User: The target is the ribonuclease P protein component from Bacteroidota: MWIEKTIPIKMNKVSTLNRLKGKELIDALFRKGTVRRSKHLLLKVLEAKESETVLYVGVSVPKRNFKRAVDRNKIKRQLRIALKNAEENIPFSGACMLIYTGRKHPLTSELVEGVKELFGQSNSVD
The starting binder is: QSEAEKILEEFVDFFMAYAEIFGDPSDEEIRSFLRDFLENDYGLNDYGDYLSKEEFEEYFEEAKKIKENY

Predicted structure:
Amino acid sequence: MWIEKTIPIKMNKVSTLNRLKGKELIDALFRKGTVRRSKHLLLKVLEAKESETVLYVGVSVPKRNFKRAVDRNKIKRQLRIALKNAEENIPFSGACMLIYTGRKHPLTSELVEGVKELFGQSNSVD
Amino acid sequence: QSEAEKILEEFVDFFMAYAEIFGDPSDEEIRSFLRDFLENDYGLNDYGDYLSKEEFEEYFEEAKKIKENY
Repeated sequence: MWIEKTIPIKMNKVSTLNRLKGKELIDALFRKGTVRRSKHLLLKVLEAKESETVLYVGVSVPKRNFKRAVDRNKIKRQLRIALKNAEENIPFSGACMLIYTGRKHPLTSELVEGVKELFGQSNSVD
Repeated sequence: QSEAEKILEEFVDFFMAYAEIFGDPSDEEIRSFLRDFLENDYGLNDYGDYLSKEEFEEYFEEAKKIKENY
């Protein structure tokens, strides 16, 4: 039977990245978002409705693992580079927070691999 | 390290990222976010049936200890 919708709305690009801002959005992310995990990375994700095309992204490096701001800022920059490298693979829009949980300075290539893994996961509800 | 401690370390990491943007939270804010986190990320969603108030406060106190050592 052909009556079912076989003509998709044209959605031929992945979401674009923007900086996570705004208390309401960040509150919603932390209260309603779901967690994805990979080696040394945590990602909290709040998916937006499919009409949205932007992913708002925050990055964080825990002070408990890196006491000096210069070290945290270097790793945050590496995280942003990794997100940019994975931009073509972002399968959702909305808001997310990416946290580096390792205790040693990472290679940017390791972060790129981890971020791509996180974007490929489904939401965890178990 | 217990499963509860692992859960609470994740909570604190996310919550401290929030606090970096908005400043140190009140205890009420910590409790509010912790309740939602346990419910949404771990299915601990009925504090009357699954967690007593006393058990929730134990999670809260442990989260504060982890934050204190952050």

Advisor: Every structure and outcome here comes from computational prediction, and none is measured.

User: Should the binder's tyrosine 18 to threonine replacement go into affinity maturation?

Advisor: It is optional; predicted binding seems unaffected, so the parent sequence stays. In helix 1, Tyr18 hydrogen-bonds to the target's Lys23 and Asp27 and lies against Ile26, Asp27 and Phe30. The shorter Thr18 retains only Ile26. The binder's Phe22 gains contact with the target's Asp27, which may partly compensate.

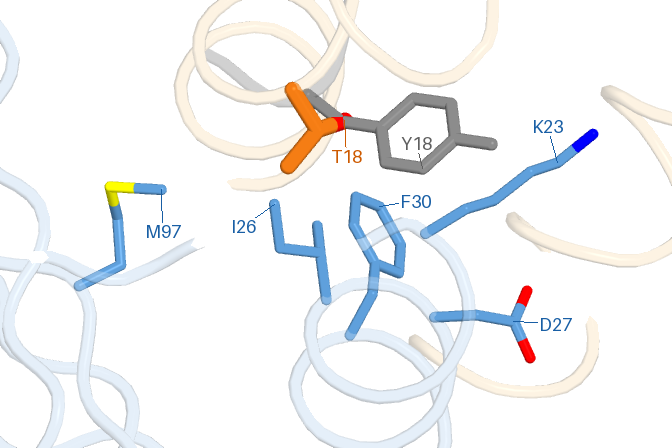
Tyrosine 18 to threonine near the target's Lys23, Ile26, Asp27 and Phe30, with the old side chain gray, the new one orange and target residues blue. The close-ups each come from a single predicted structure, whose polar contacts are dashed; the description keeps to bonds found in a majority of the models.

User: How does glutamate 20 to threonine with phenylalanine 33 to glutamine compare with the parent sequence?

Advisor: It is predicted to underperform and is dropped. Glu20 forms a salt bridge with the target's Lys76, while Phe33, in helix 2, rests on the target's Asp27, Phe30 and Arg31. The variant has no reliable pose. Losing either the charge or the ring could be responsible.

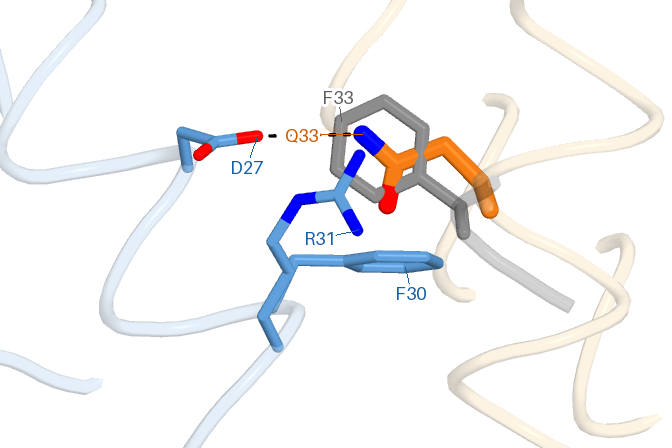
Phenylalanine 33 to glutamine beside the target's Asp27, Phe30 and Arg31.

User: Is phenylalanine 14 to tyrosine with glutamate 20 to aspartate an upgrade or a downgrade?

Advisor: A predicted downgrade, so neither is kept. Phe14 extends from helix 1 onto the target's strands at Val35, Leu42, Leu43, Lys44 and Ile99. A hydroxyl may suit this largely nonpolar patch poorly, and Asp20 has less reach toward the target's Lys76. With the pose uncertain, neither explanation is established.

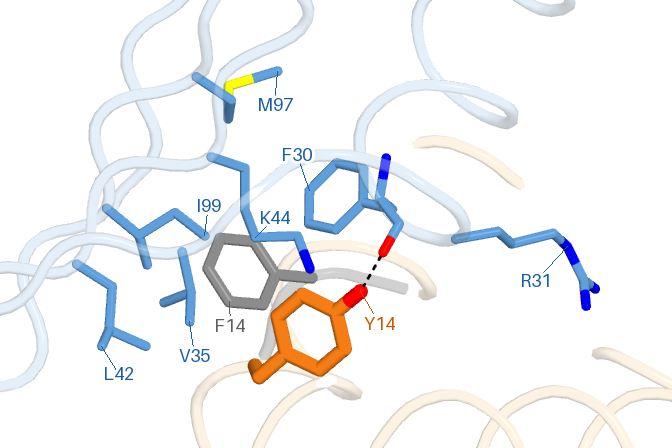
Phenylalanine 14 to tyrosine among the target's Val35, Leu42, Lys44 and Ile99.

User: Should glutamate 10 to leucine with aspartate 13 to phenylalanine be adopted?

Advisor: No; the pair is predicted to undermine binding. These helix 1 acids form salt bridges, Glu10 with the target's Arg37 and Asp13 with its Arg64. Hydrophobic side chains cannot supply that pairing, which may be why no convincing complex emerges.

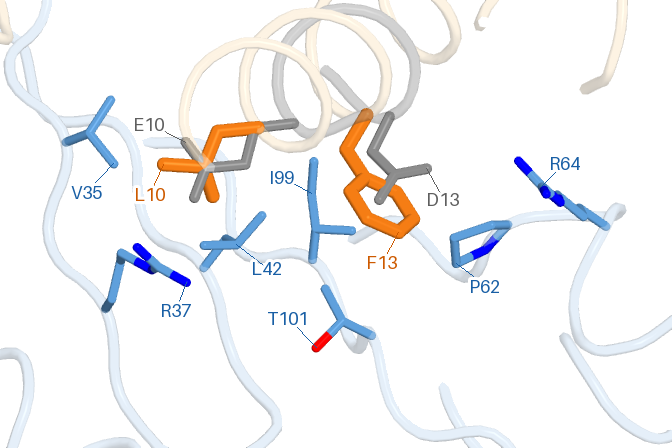
Glutamate 10 to leucine and aspartate 13 to phenylalanine near the target's Arg37, Leu42 and Arg64.

User: Evaluate aspartate 13 to serine with methionine 16 to glutamate.

Advisor: This variant is predicted to outperform the parent sequence and takes its place. Ser13 trades the salt bridge with the target's Arg64 for a hydrogen bond. One helical turn along, where Met16 has no steady contact, Glu16 lies against Arg64 and takes over the salt bridge. The binder's Val12 also meets that arginine. Surrounding it more fully plausibly helps, though neither replacement earns the credit alone.

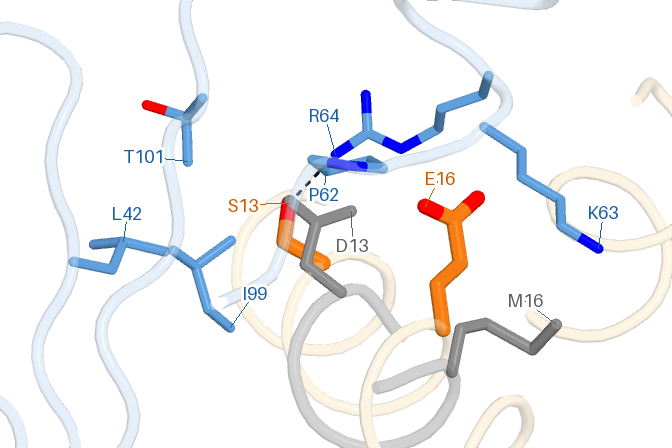
Aspartate 13 to serine and methionine 16 to glutamate near the target's Pro62, Lys63 and Arg64.

User: Is phenylalanine 14 to valine an upgrade or a downgrade?

Advisor: Neither; it is a predicted sideways move, and Phe14 stays. Valine retains the target's Phe30 and Ile99 but loses Val35, Leu42 and Lys44. The binder's Asp41 gains a hydrogen bond to the backbone of the target's Val35. The full ring appears dispensable here.

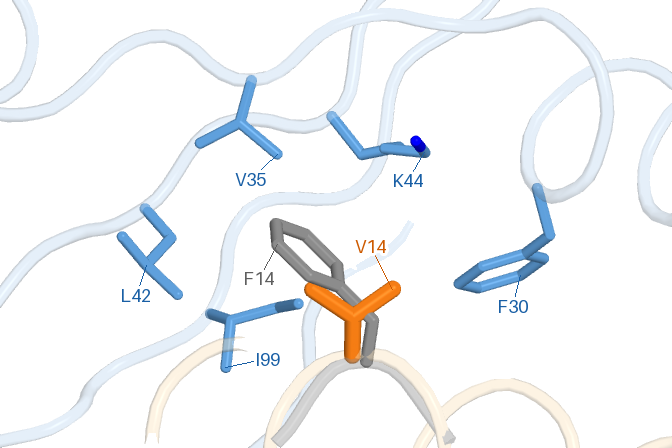
Phenylalanine 14 to valine among the target's Phe30, Val35, Leu42, Lys44 and Ile99.

User: Should glutamate 16 to isoleucine with tyrosine 18 to glutamine go forward?

Advisor: No; predicted binding suffers badly, and the binder's placement becomes uncertain. Isoleucine cannot reproduce Glu16's salt bridge with the target's Arg64. Glutamine lacks the ring that Tyr18 sets against the target's Asp27 and Phe30. Either loss, or both, could matter.

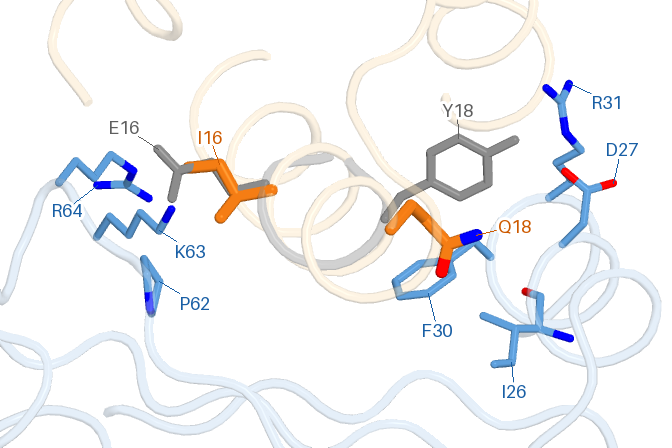
Glutamate 16 to isoleucine and tyrosine 18 to glutamine, overlaid on the parent sequence's pose near the target's Asp27, Phe30 and Arg64.

User: How does tyrosine 18 to asparagine with isoleucine 21 to valine compare?

Advisor: It is predicted to fall far below the parent sequence and is discarded. Both positions face one target helix, Tyr18 at Asp27 and Phe30, and Ile21 at Ile26. Shrinking them together may leave that helix too thinly covered, but there is no dependable pose to confirm it.

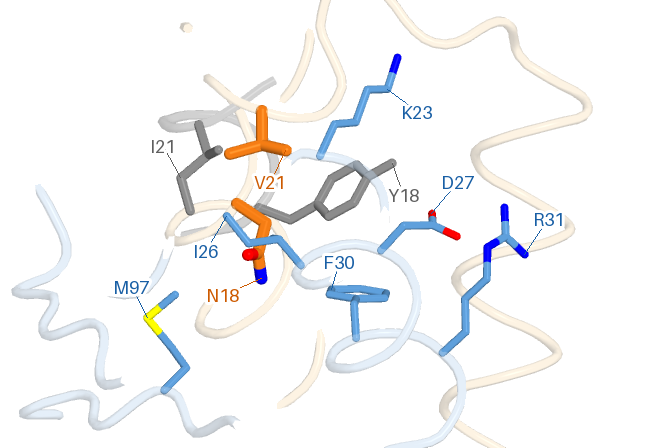
Tyrosine 18 to asparagine and isoleucine 21 to valine near the target's Ile26, Asp27 and Phe30.

User: Is phenylalanine 14 to tyrosine with isoleucine 21 to glutamate an upgrade or a downgrade?

Advisor: A predicted downgrade, with no settled pose, so the parent sequence stands. Both add polarity at nonpolar contacts: a hydroxyl where Phe14 meets the target's Phe30 and Ile99, and a charge where Ile21 meets its Ile26. Shielding such groups from water is often costly and may be so here.

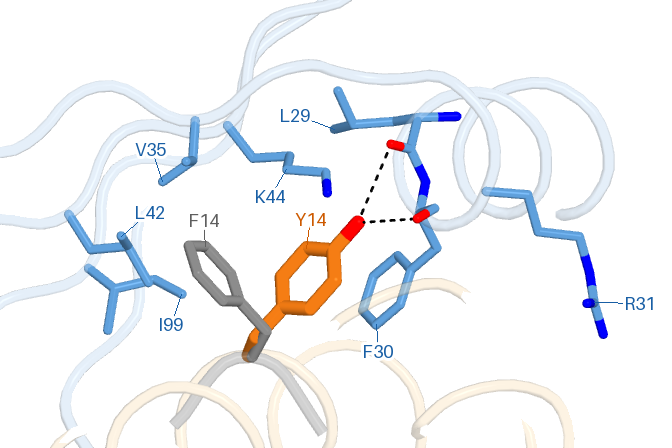
Phenylalanine 14 to tyrosine near the target's Phe30, Val35, Leu42 and Ile99.

User: Should glutamate 10 to tryptophan with isoleucine 66 to leucine be taken up?

Advisor: No; the pair is expected to weaken binding sharply. Glu10 touches the target's Leu42 and pairs with Arg37, a salt bridge that bulky, neutral tryptophan cannot make. Ile66, in helix 3, has no steady target contact but could affect the binder's fold. The pose is too uncertain to separate these effects.

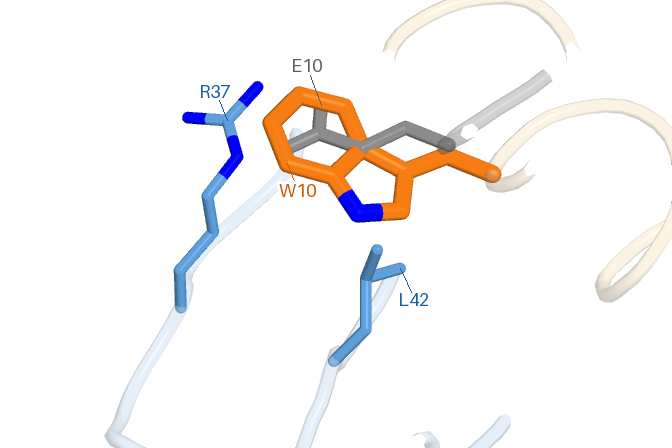
Glutamate 10 to tryptophan beside the target's Arg37 and Leu42.

User: Evaluate glutamate 9 to lysine with phenylalanine 14 to tyrosine.

Advisor: It is predicted to underperform by a wide margin and is set aside. Glu9 only grazes the target's Arg64, but lysine brings positive charge toward an already basic surface. Tyr14 again accompanies an unresolved pose, which makes its hydroxyl suspect, although it never appears alone.

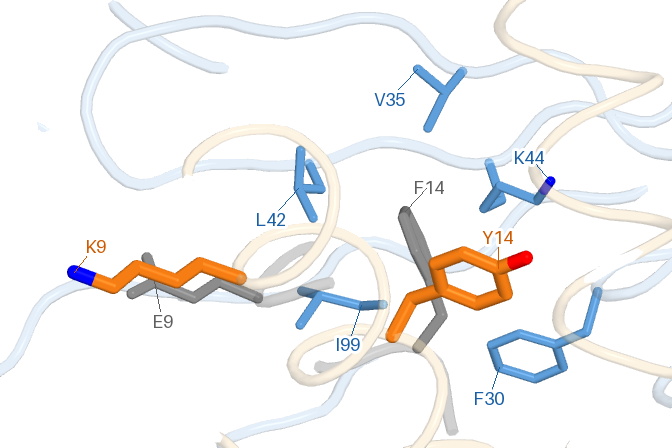
Phenylalanine 14 to tyrosine and glutamate 9 to lysine, with the target's Phe30, Val35, Leu42, Lys44 and Ile99.

User: Is glutamate 10 to leucine with glutamate 16 to valine an upgrade or a downgrade?

Advisor: A large predicted downgrade, and both glutamates stay. The replacements remove the charges that pair with the target's Arg37 and Arg64, and no trustworthy pose results. Nonpolar contact seems a poor substitute for this charge pairing.

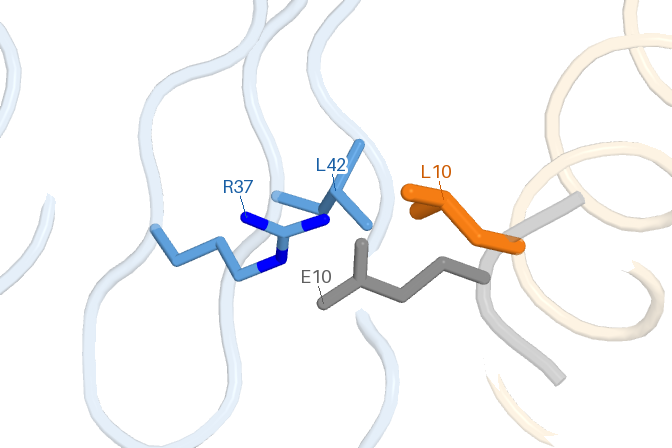
Glutamate 10 to leucine beside the target's Arg37 and Leu42.

User: Should serine 13 to asparagine with phenylalanine 14 to glutamate go into affinity maturation?

Advisor: It is optional; predicted binding is about level, and the parent sequence is retained. Asn13 preserves the hydrogen bond to the target's Arg64 and also touches Thr101. Glu14 gives up the target's Phe30, Val35 and Ile99 but forms a salt bridge with Lys44, while the binder's Glu9 gains one with the target's Arg103. These pairings may offset the lost ring, so position 14 can tolerate polarity in some settings.

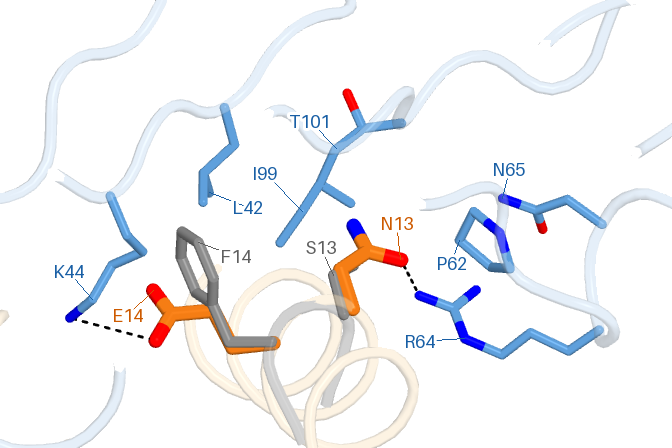
Serine 13 to asparagine and phenylalanine 14 to glutamate near the target's Leu42, Lys44, Arg64 and Thr101.

User: How does valine 12 to alanine with tyrosine 42 to tryptophan compare?

Advisor: It is predicted to outperform, and becomes the parent sequence. Ala12 still touches the target's Arg64. In helix 2, Tyr42's hydrogen bond to the target's Arg37 gives way to Trp42 lying against that residue, and broad aromatic rings often suit arginine. The binder's Glu9 also gains a salt bridge with the target's Arg103. Which change drives the gain is unclear.

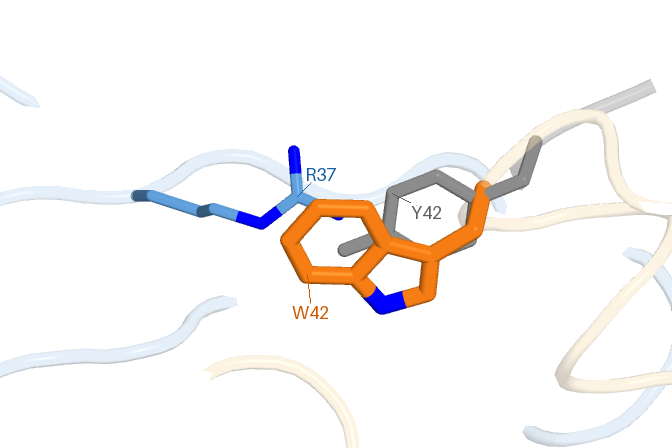
Tyrosine 42 to tryptophan beside the target's Arg37.

User: Is tyrosine 18 to glutamate an upgrade or a downgrade?

Advisor: A severe predicted downgrade, so Tyr18 stays. It now hydrogen-bonds to the target's Asp27 and Arg31 and rests on Phe30, whereas the variant has no credible pose. Since threonine is tolerated in an earlier step, losing the ring may not be the whole explanation. Repulsion between Glu18 and the target's Asp27 is a likely contributor.

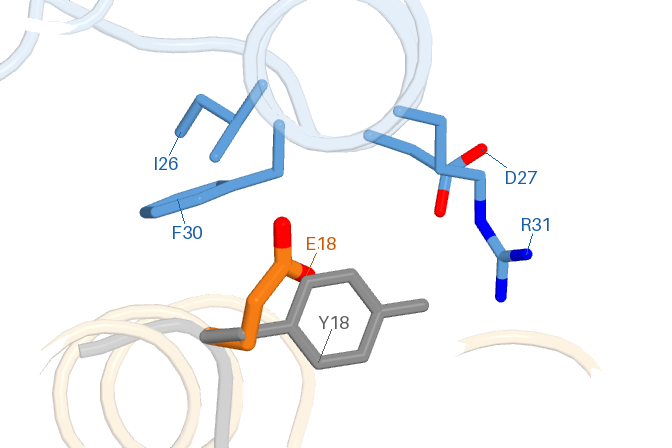
Tyrosine 18 to glutamate, overlaid on the parent sequence's pose near the target's Ile26, Asp27, Phe30 and Arg31.

User: Should glutamate 20 to aspartate be adopted by itself?

Advisor: It is optional; modelled binding hardly changes, and Glu20 remains. The shorter acid loses the salt bridge with the target's Lys76 and only brushes Lys63. That bridge thus seems expendable, which points toward Tyr14 as the trouble in their earlier pairing, though the parent sequence differs.

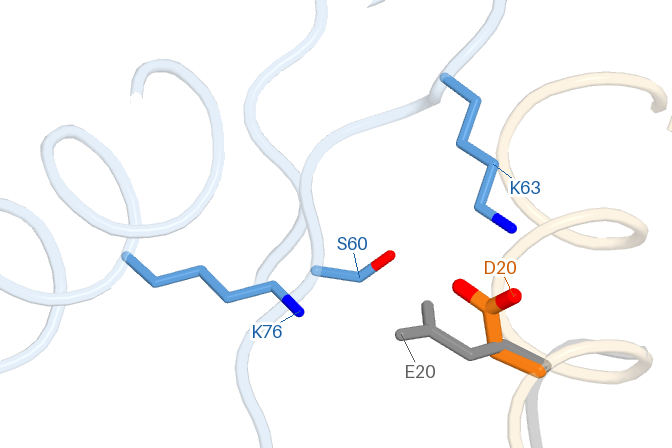
Glutamate 20 to aspartate near the target's Ser60, Lys63 and Lys76.

User: Evaluate glutamate 10 to aspartate with alanine 17 to lysine.

Advisor: It is predicted to trail the parent sequence badly and is not kept. Asp10 retains the charge but may fall short of the target's Arg37. Lysine puts a long, charged chain where little Ala17 sits against the target's Phe30. Crowding there is plausible, but the pose is unreliable and the cause remains open.

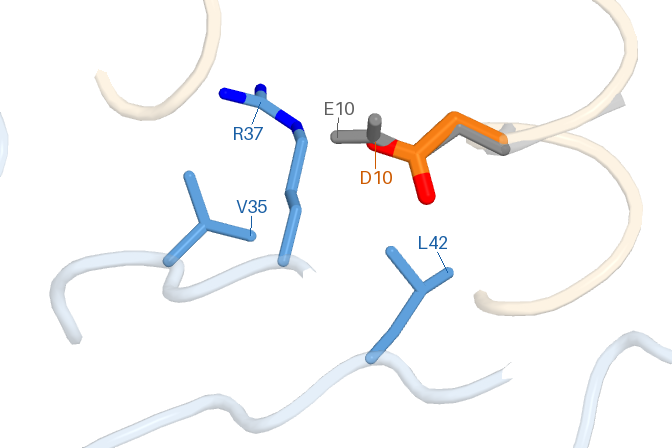
Glutamate 10 to aspartate, overlaid on the parent sequence's pose near the target's Val35, Arg37 and Leu42.

User: Is aspartate 36 to asparagine an upgrade or a downgrade?

Advisor: A large predicted upgrade, and it is carried forward. In helix 2, Asp36 forms a salt bridge with the target's Arg31. Asn36 loses that bridge but lies against Arg31 and Lys32 and hydrogen-bonds to the backbone of Gly33. Unlike a carboxylate, its amide can donate a hydrogen bond, which may suit the end of this target helix.

The binder also seems to reseat. Ser13 gains contact with the target's Ile99, Ala17 moves from the target's Phe30 to Met97 and Ile99, and Trp42 leaves the target's Arg37.

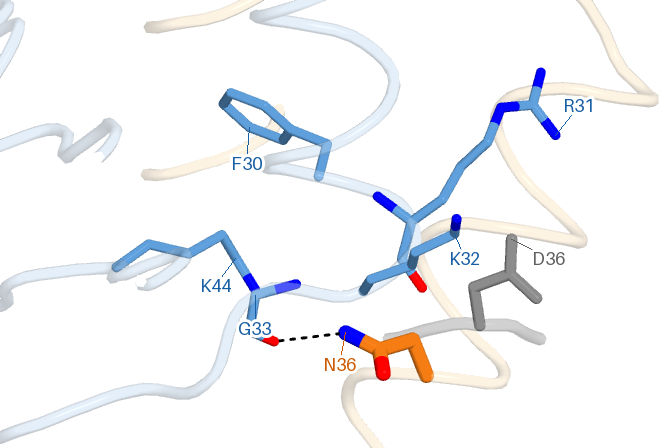
Aspartate 36 to asparagine beside the target's Arg31, Lys32 and Gly33.

User: Which design is best overall?

Advisor: The one from this last step, with a confidently modelled interface and predicted binding far better than the start. It carries Ala12, Ser13, Glu16, Asn36 and Trp42: QSEAEKILEEFASFFEAYAEIFGDPSDEEIRSFLRNFLENDWGLNDYGDYLSKEEFEEYFEEAKKIKENY

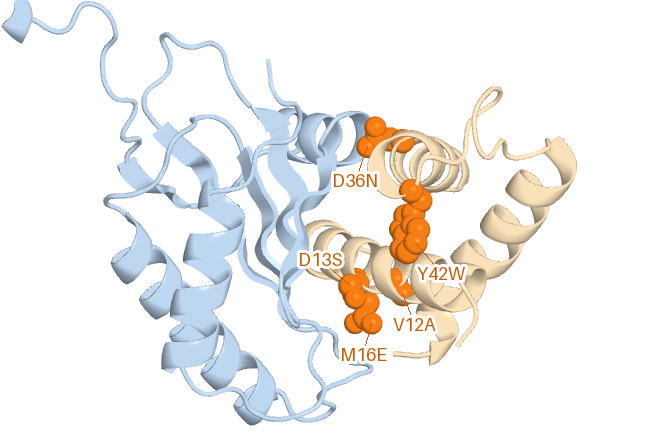
The final complex, with the target pale blue, the binder pale orange and side chains that differ from the start as orange spheres.

User: What does this target want from a binder?

Advisor: The predictions favor a nonpolar center bordered by partners for the target's basic residues. The binder's Phe14, Ala17, Tyr18, Ile21, Phe22 and Phe33 together cover the target's Ile26, Phe30, Val35, Leu42, Met97 and Ile99. Around them, the binder's Glu9, Glu10, Glu16 and Asp41 pair with the target's Arg103, Arg37, Arg64 and Lys44, respectively. Position 13 suits a small, neutral hydrogen-bonding side chain, and positions 14 and 20 allow some variation.

The clearest single preference is asparagine at binder position 36, reaching the target's backbone, and the clearest thing to avoid is glutamate at 18, near the target's Asp27. On the weaker evidence of paired replacements, the predictions also disfavor tyrosine at 14, lysine at 9 or 17, glutamate at 21, glutamine at 33, and giving up Glu10 or Glu16.